How does a protein grip a surface that is both acidic and oily? The site considered here, on a bacterial DUF6894 domain-containing protein, mixes aspartates and glutamates with alanines, leucines and other nonpolar residues. A binder has to cover the nonpolar parts without stranding a charge away from water. Ours is a 124-residue nanobody, and all its structures and binding effects are computed, with none of them measured.

Target sequence: MPIFFIHSRRGGEIVRDVEGQELPGLEAAQAAATATVRELLADEIKHAKGPTLEAMIIADENGKELMTVRAKDILPEPLK

Starting nanobody: QVQLQESGGGLVQAGDSLRLSCAASGRRAGNYSMGWFRQAPGKEREFVAGIMWYGGSTHYADFVKGRFTISRDNVKNTVYLQMNSLKPEDTAVYYCAAAKFFVPSEFEAFVQYWGQGTQVTVSS

This is the structural model for those sequences.
Amino acid sequence: MPIFFIHSRRGGEIVRDVEGQELPGLEAAQAAATATVRELLADEIKHAKGPTLEAMIIADENGKELMTVRAKDILPEPLK
Amino acid sequence: QVQLQESGGGLVQAGDSLRLSCAASGRRAGNYSMGWFRQAPGKEREFVAGIMWYGGSTHYADFVKGRFTISRDNVKNTVYLQMNSLKPEDTAVYYCAAAKFFVPSEFEAFVQYWGQGTQVTVSS
């Protein structure tokens, strides 16, 4: 299975994933990141404060950024 | 690396309460959602509860709803499972788990680190 690196943007800083994680593909990584961001947004509704997580950045093992899932947005389906 | 150390397991009687602790160590330990799983002899490991690393969102398996409470201390990077009204069927090894994603319905699939487990035995 391919390895993806999942970086986080928090308070304007990038917290880098140096270990990576094996996932079946980009679609699986995107679905997991989207679900995680949705949970953060739901929690924000319950509490009066904004989230500390701004985005999850999915990169490949070569450091290429493949996709960014932002807290402000629900990313559309990947375009071909 | 993240290391997880469970504690607080033991032998108790039905109706008793017990609090499990999971201390997470490592420079990036605060970047992980945390959860508890359990495995009884001869059964598959099953999700018990999970908590998001920020924001405090929680999720519980249906069988523990109302009896167990997950919480965390973000300063100590420690997650707790308060277990009330324990039953003999709660007897299991309880494992702490850490994942970068928080996907409640599939949390186990994204676990990157597991603890060694702590035994909880509930006698009738």
């Amino acid at each position: 299975m391919p390895i993806f690196f999942i970086h986080s943007r928090r308070g304007g800083e990038i917290v880098r994933d140096v270990e990576g994680q094996e996932l079946p593909g980009l679609e699986a990584a995107q679905a997991a990141a989207t679900a995680t961001v949705r949970e953060l947004l739901a929690d924000e509704i319950k509490h009066a404060k904004g989230p500390t997580l701004e985005a999850m950045i999915i990169a490949d093992e070569n450091g290429k950024e493949l996709m960014t899932v932002r807290a402000k947005d629900i990313l559309p389906e990947p375009l071909k | 690396q993240v290391q997880l150390q469970e504690s607080g397991g033991g032998l108790v009687q039905a109706g008793d309460s017990l609090r499990l602790s999971c201390a997470a160590s490592g420079r990036r330990a605060g970047n992980y959602s945390m959860g508890w799983f359990r495995q009884a002899p001869g059964k598959e490991r099953e999700f018990v509860a999970g908590i998001m690393w920020y924001g405090g969102s929680t999720h519980y398996a249906d069988f523990v709803k109302g009896r167990f409470t997950i919480s965390r201390d973000n300063v100590k990077n420690t997650v707790y499972l308060q277990m009330n009204s324990l039953k003999p069927e709660d007897t299991a090894v309880y494992y702490c788990a850490a994942a970068k994603f928080f996907v409640p319905s599939e949390f186990e699939a994204f676990v990157q680190y597991w603890g060694q487990g702590t035994q909880v035995t509930v006698s009738s």

Numbering runs sequentially along each chain and follows no antibody scheme. In the starting model, the nanobody's CDR2 reaches target R10 and the helical stretch from T36 to D43. CDR3 spans the nonpolar patch around target I6 and A32 and the loop from D17 to L23. Each variant is made from the best design so far, the parent sequence, and compared with it. Substitutions are always in the nanobody.

Y54W in CDR2, together with F102I in CDR3, is predicted to bind worse. In the parent, Y54 packs against target R10 and hydrogen-bonds to it, while F102 lies on target E39 with its backbone bonded to T36. Tryptophan gives up the tyrosine hydroxyl, and isoleucine replaces a flat ring with a branched chain. Either could matter, but the variant has no reliable pose to inspect.

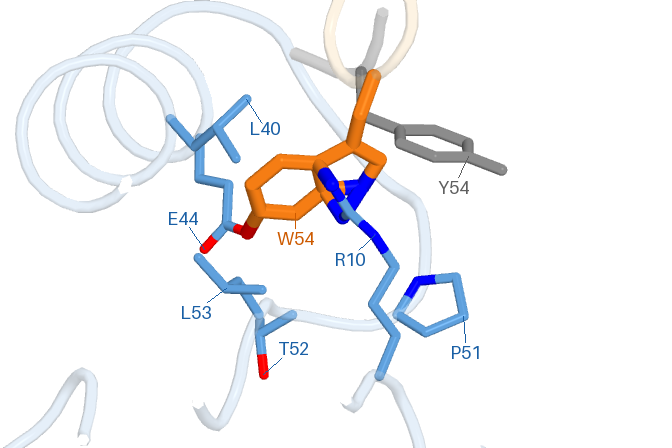
Y54W near target R10, L40 and L53, with the old side chain in gray, the new one in orange and target residues in blue. In every panel, a dashed line is a polar contact in that particular model; only those that persist from model to model count as bonds in the text.

The calculation disfavors F101Y, in CDR3. F101 sits among target I6, A32, A33 and M56, all nonpolar. The model cannot place the variant with confidence, but a likely problem is that the added hydroxyl needs both room and a hydrogen-bonding partner in an oily patch.

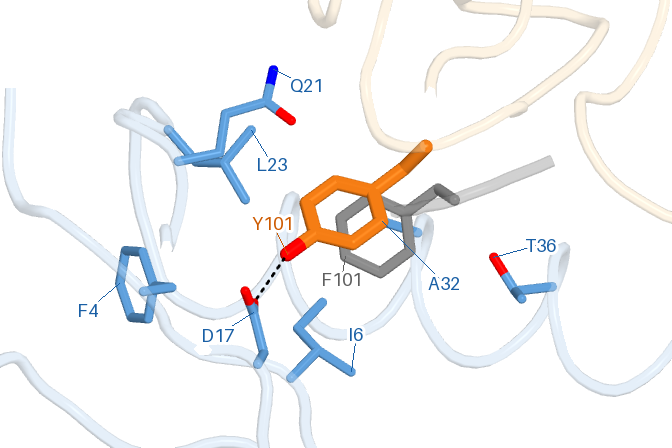
F101Y with target I6, L23, A32 and T36.

Pairing W53H with G55E in CDR2 leaves predicted binding about the same. W53 packs on target R10, T36 and L53, whereas G55 only grazes target D43. A smaller ring and an acid beside an aspartate might seem costly, and the uncertain pose does not explain why they are tolerated. The parent stays.

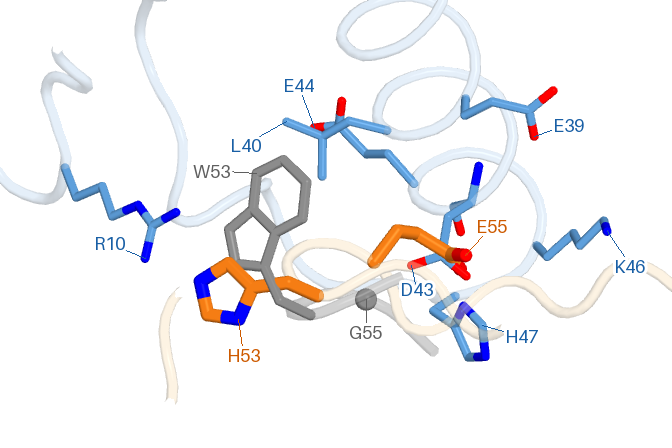
W53H and G55E, overlaid on the parent's pose, near target R10, L40 and D43.

Y32H, in CDR1, is favored by the calculation and becomes the parent sequence. The tyrosine only brushes target E19, and the histidine makes no steady contact at all. Elsewhere, W53 gains packing on target L40, K100 gains packing on I6 and Q112 forms a hydrogen bond to D17, while V103 loses target A35. The benefit appears indirect, perhaps because the smaller ring lets neighboring loops settle differently.

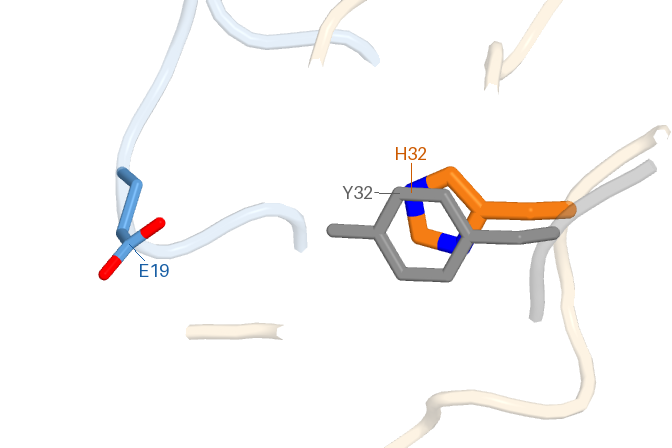
Y32H and target E19.

With G56S in CDR2 and F101S, predicted binding is far worse. G56 has only glancing contact with target D43 and H47, but F101 in this parent covers target I6, L23, A32, A33 and M56. Small, polar serine could cover little of that, which makes it the likelier culprit. The pose is uncertain, however, and the two effects cannot be separated.

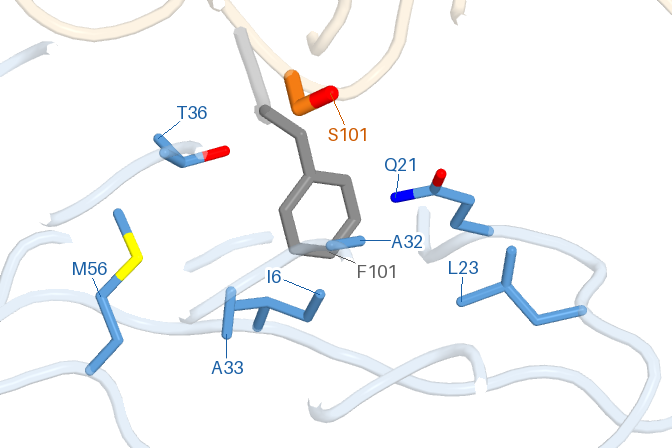
F101S with target I6, L23, A32, A33 and M56.

F102V is strongly disfavored by the calculation, and no dependable pose emerges. Valine could in principle keep the backbone hydrogen bond to target T36, but it offers much less surface to lay against E39. Branching next to the backbone may also strain the loop, a feature it shares with the isoleucine tried earlier.

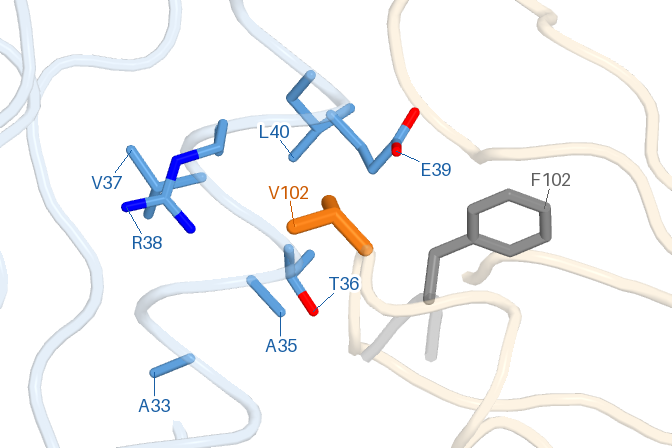
F102V, overlaid on the parent's pose, near target T36 and E39.

Combining G56Y with Y113H in CDR3 makes no appreciable difference to the prediction. Y56 packs on target H47 and K49 and forms a backbone hydrogen bond to D43. H113 keeps the tyrosine's hydrogen bond to target E19 but not its packing, and Q1, M52 and K100 lose packing on target E19, E39 and I6, respectively. Gains and losses may cancel, and neither substitution is kept.

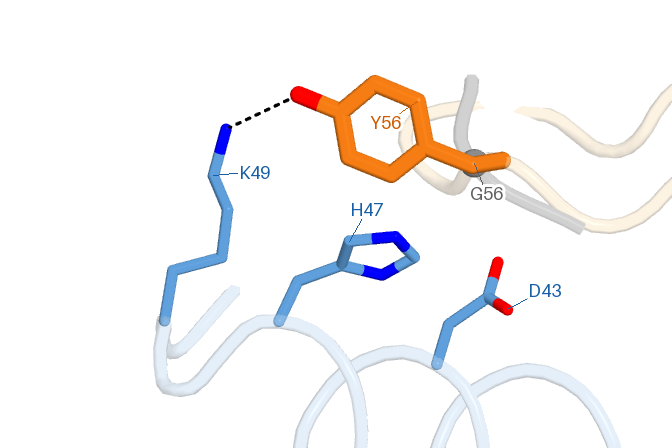
G56Y with target D43, H47 and K49.

The CDR2 pair M52G and W53R is predicted to bind much worse. In the parent, M52 rests on target E39 and L40, and W53 on R10 and L40. Glycine removes one side chain outright, while arginine brings a positive charge close to the target's own R10. Lost packing and repulsion are both plausible, though there is no trustworthy pose to check them against.

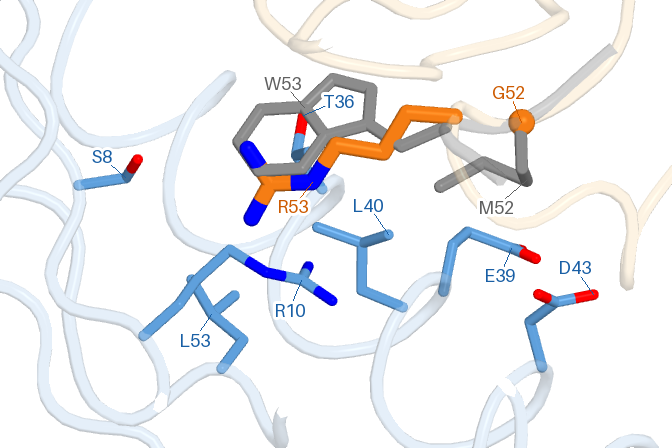
M52G and W53R, overlaid on the parent's pose, near target R10, E39 and L40.

A variant carrying G56H and F102W is predicted to bind better, and both substitutions are carried forward. Where glycine hardly reached the target, H56 hydrogen-bonds to D43 and packs on D43, H47 and K49. M52 also gains packing on that aspartate. W102 keeps the backbone bond to target T36 and the packing on E39, now with a broader ring. The new contacts cluster around position 56, but either substitution could supply the gain.

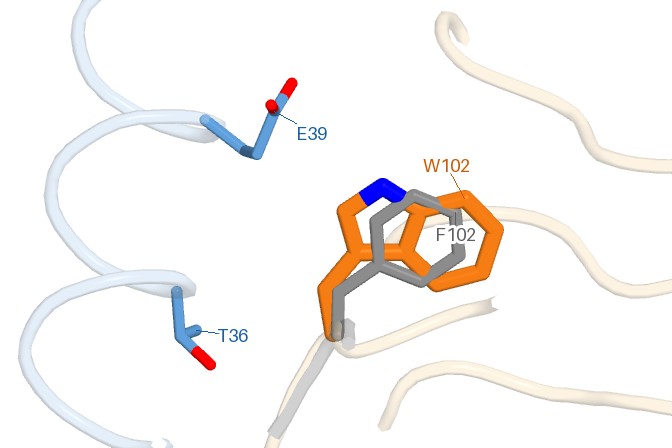
F102W with target T36 and E39.

The calculation heavily disfavors F101L with F110N, both in CDR3. The two phenylalanines share target L23 and A32, and the backbone of F110 bonds to target Q21. Leucine is nonpolar but smaller and not flat, and asparagine is polar. Together they probably leave the patch poorly covered, although the model finds no convincing placement.

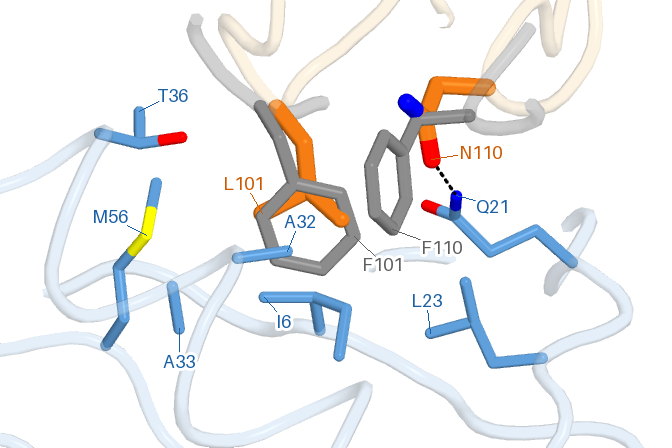
F101L and F110N with target I6, Q21, L23 and A32.

H56G with E106L in CDR3 is predicted to bind far worse, and its pose is unresolved. Returning to glycine removes the side chain that engages target D43, H47 and K49. E106 has no steady target contact, but replacing it could disturb its own loop. Since earlier parents manage with glycine at 56, the whole drop cannot safely be assigned to that position.

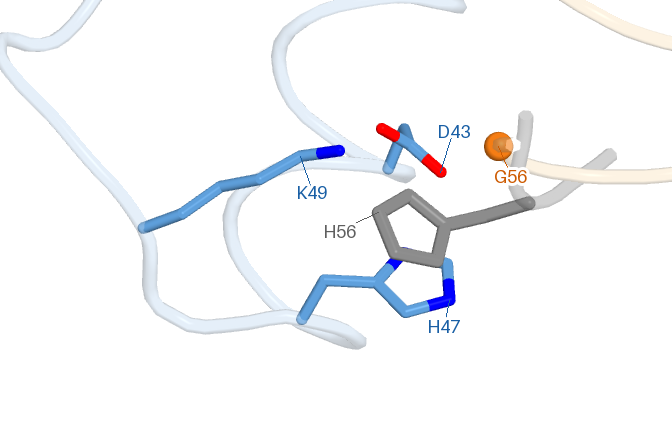
H56G with target D43, H47 and K49.

F101Y, now in the parent containing H32, H56 and W102, is strongly disfavored by the calculation. Again there is no reliable pose. The phenylalanine's partners here are target I6, L23, A32, A33 and M56, so the same inference applies: none of their side chains can satisfy a hydroxyl.

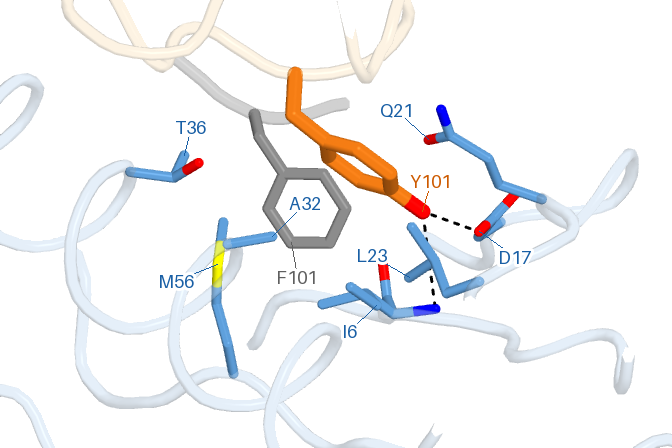
F101Y with target I6, L23, A32 and M56.

For F101M, the prediction is much worse binding. Methionine keeps contact with target I6 and A32 but loses L23, A33 and M56. Q1, W53 and K100 also lose packing, and a new backbone hydrogen bond from A109 to target Q21 does not make up for it. Being nonpolar seems insufficient here, as a thin, flexible chain covers less of the patch than a ring does.

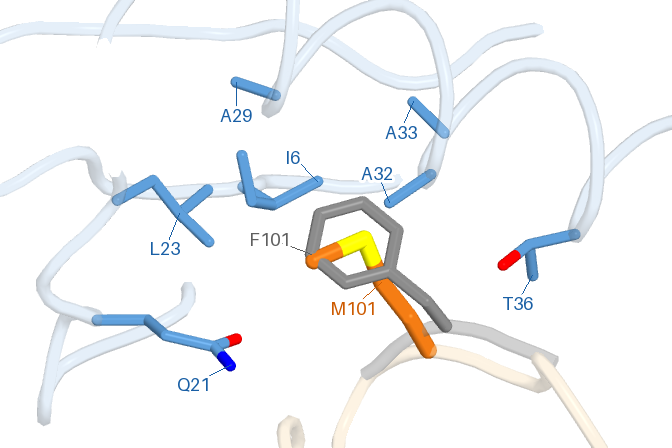
F101M with target I6, L23, A32 and A33.

K100R, in CDR3, is predicted to bind better and joins the parent sequence. Both side chains pack on target I6 and D17, but arginine adds a salt bridge to D17. The charge is unchanged, so the advantage probably comes from the reach and shape of the guanidinium group, which pairs well with a carboxylate. H56 also gains a hydrogen bond to target H47.

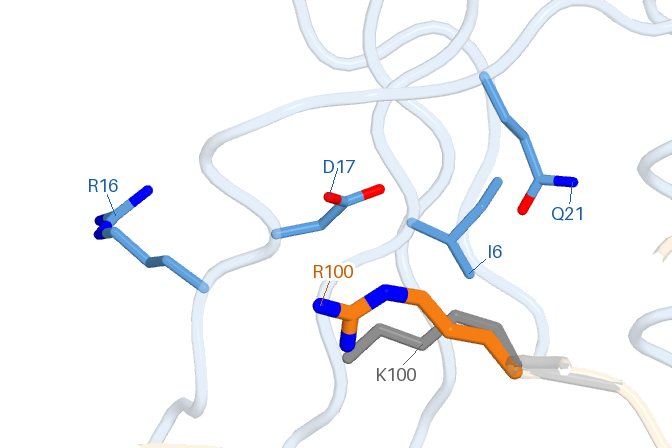
K100R with target I6 and D17.

The calculation favors R28I in CDR1 together with S57G in CDR2, and both are kept. I28 loses the arginine's packing on target V15 and makes no steady contact, while G57, like the serine, only skims target D43. Meanwhile H32 comes to pack on target T36, L40 and L53, and W53 loses its contact with L40. This suggests a rearrangement of the loops, which neither substitution can be credited with alone.

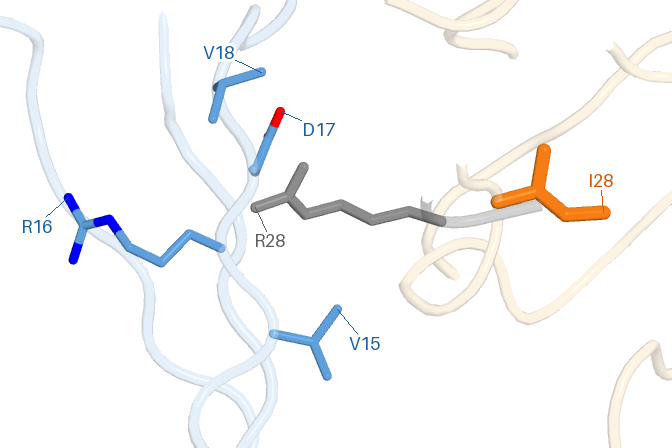
R28I near target V15, R16 and D17.

Y113A is predicted to bind far worse. The tyrosine both packs on target E19 and hydrogen-bonds to it, and alanine has neither the ring nor the hydroxyl for that job. The variant's pose is uncertain, but the result fits the earlier neutral variant in which histidine preserved the hydrogen bond.

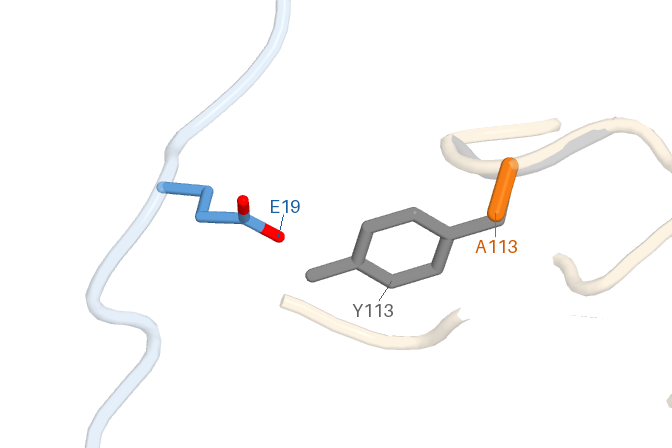
Y113A, overlaid on the parent's pose, beside target E19.

The best design overall therefore carries R28I, Y32H, G56H, S57G, K100R and F102W. It is predicted to bind far better than the starting nanobody, and its interface is modelled with confidence.

Final nanobody: QVQLQESGGGLVQAGDSLRLSCAASGRIAGNHSMGWFRQAPGKEREFVAGIMWYGHGTHYADFVKGRFTISRDNVKNTVYLQMNSLKPEDTAVYYCAAARFWVPSEFEAFVQYWGQGTQVTVSS

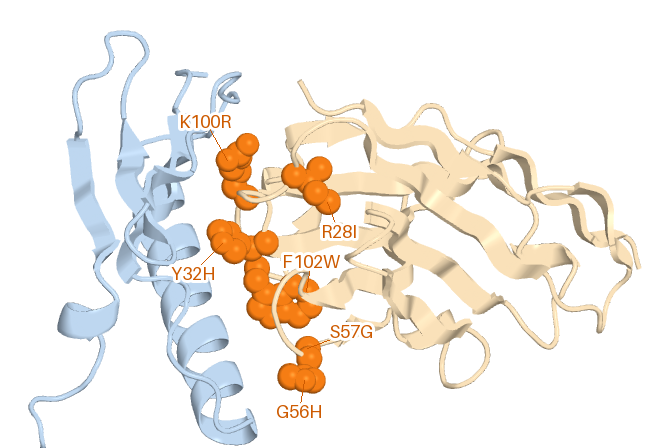
The final complex, with the target in pale blue, the nanobody in pale orange and side chains that differ from the start as orange spheres.

The predictions favor an aromatic center with well-matched polar contacts around it. At nanobody position 101, that means phenylalanine against target I6, L23, A32, A33 and M56, with F110 alongside. Position 102 suits a broad aromatic ring over target E39, with its backbone bonded to T36. Around this center, the target's acids are met by arginine at 100 for D17, a hydrogen-bonding ring at 113 for E19 and, on less direct evidence, histidine at 56 for D43. In the final model, H32 and M52 cover target L40, H32 and Y54 meet R10, and Q112 bonds to D17 and the backbone of G20.

The calculations argue against a hydroxyl or a slimmer side chain at 101, a small branched residue at 102 and alanine at 113. Removing the side chain at 52 while putting a positive charge at 53 is also disfavored. Positions with little direct contact still deserve attention, because substitutions there can accompany better predicted binding, apparently by changing how the loops sit.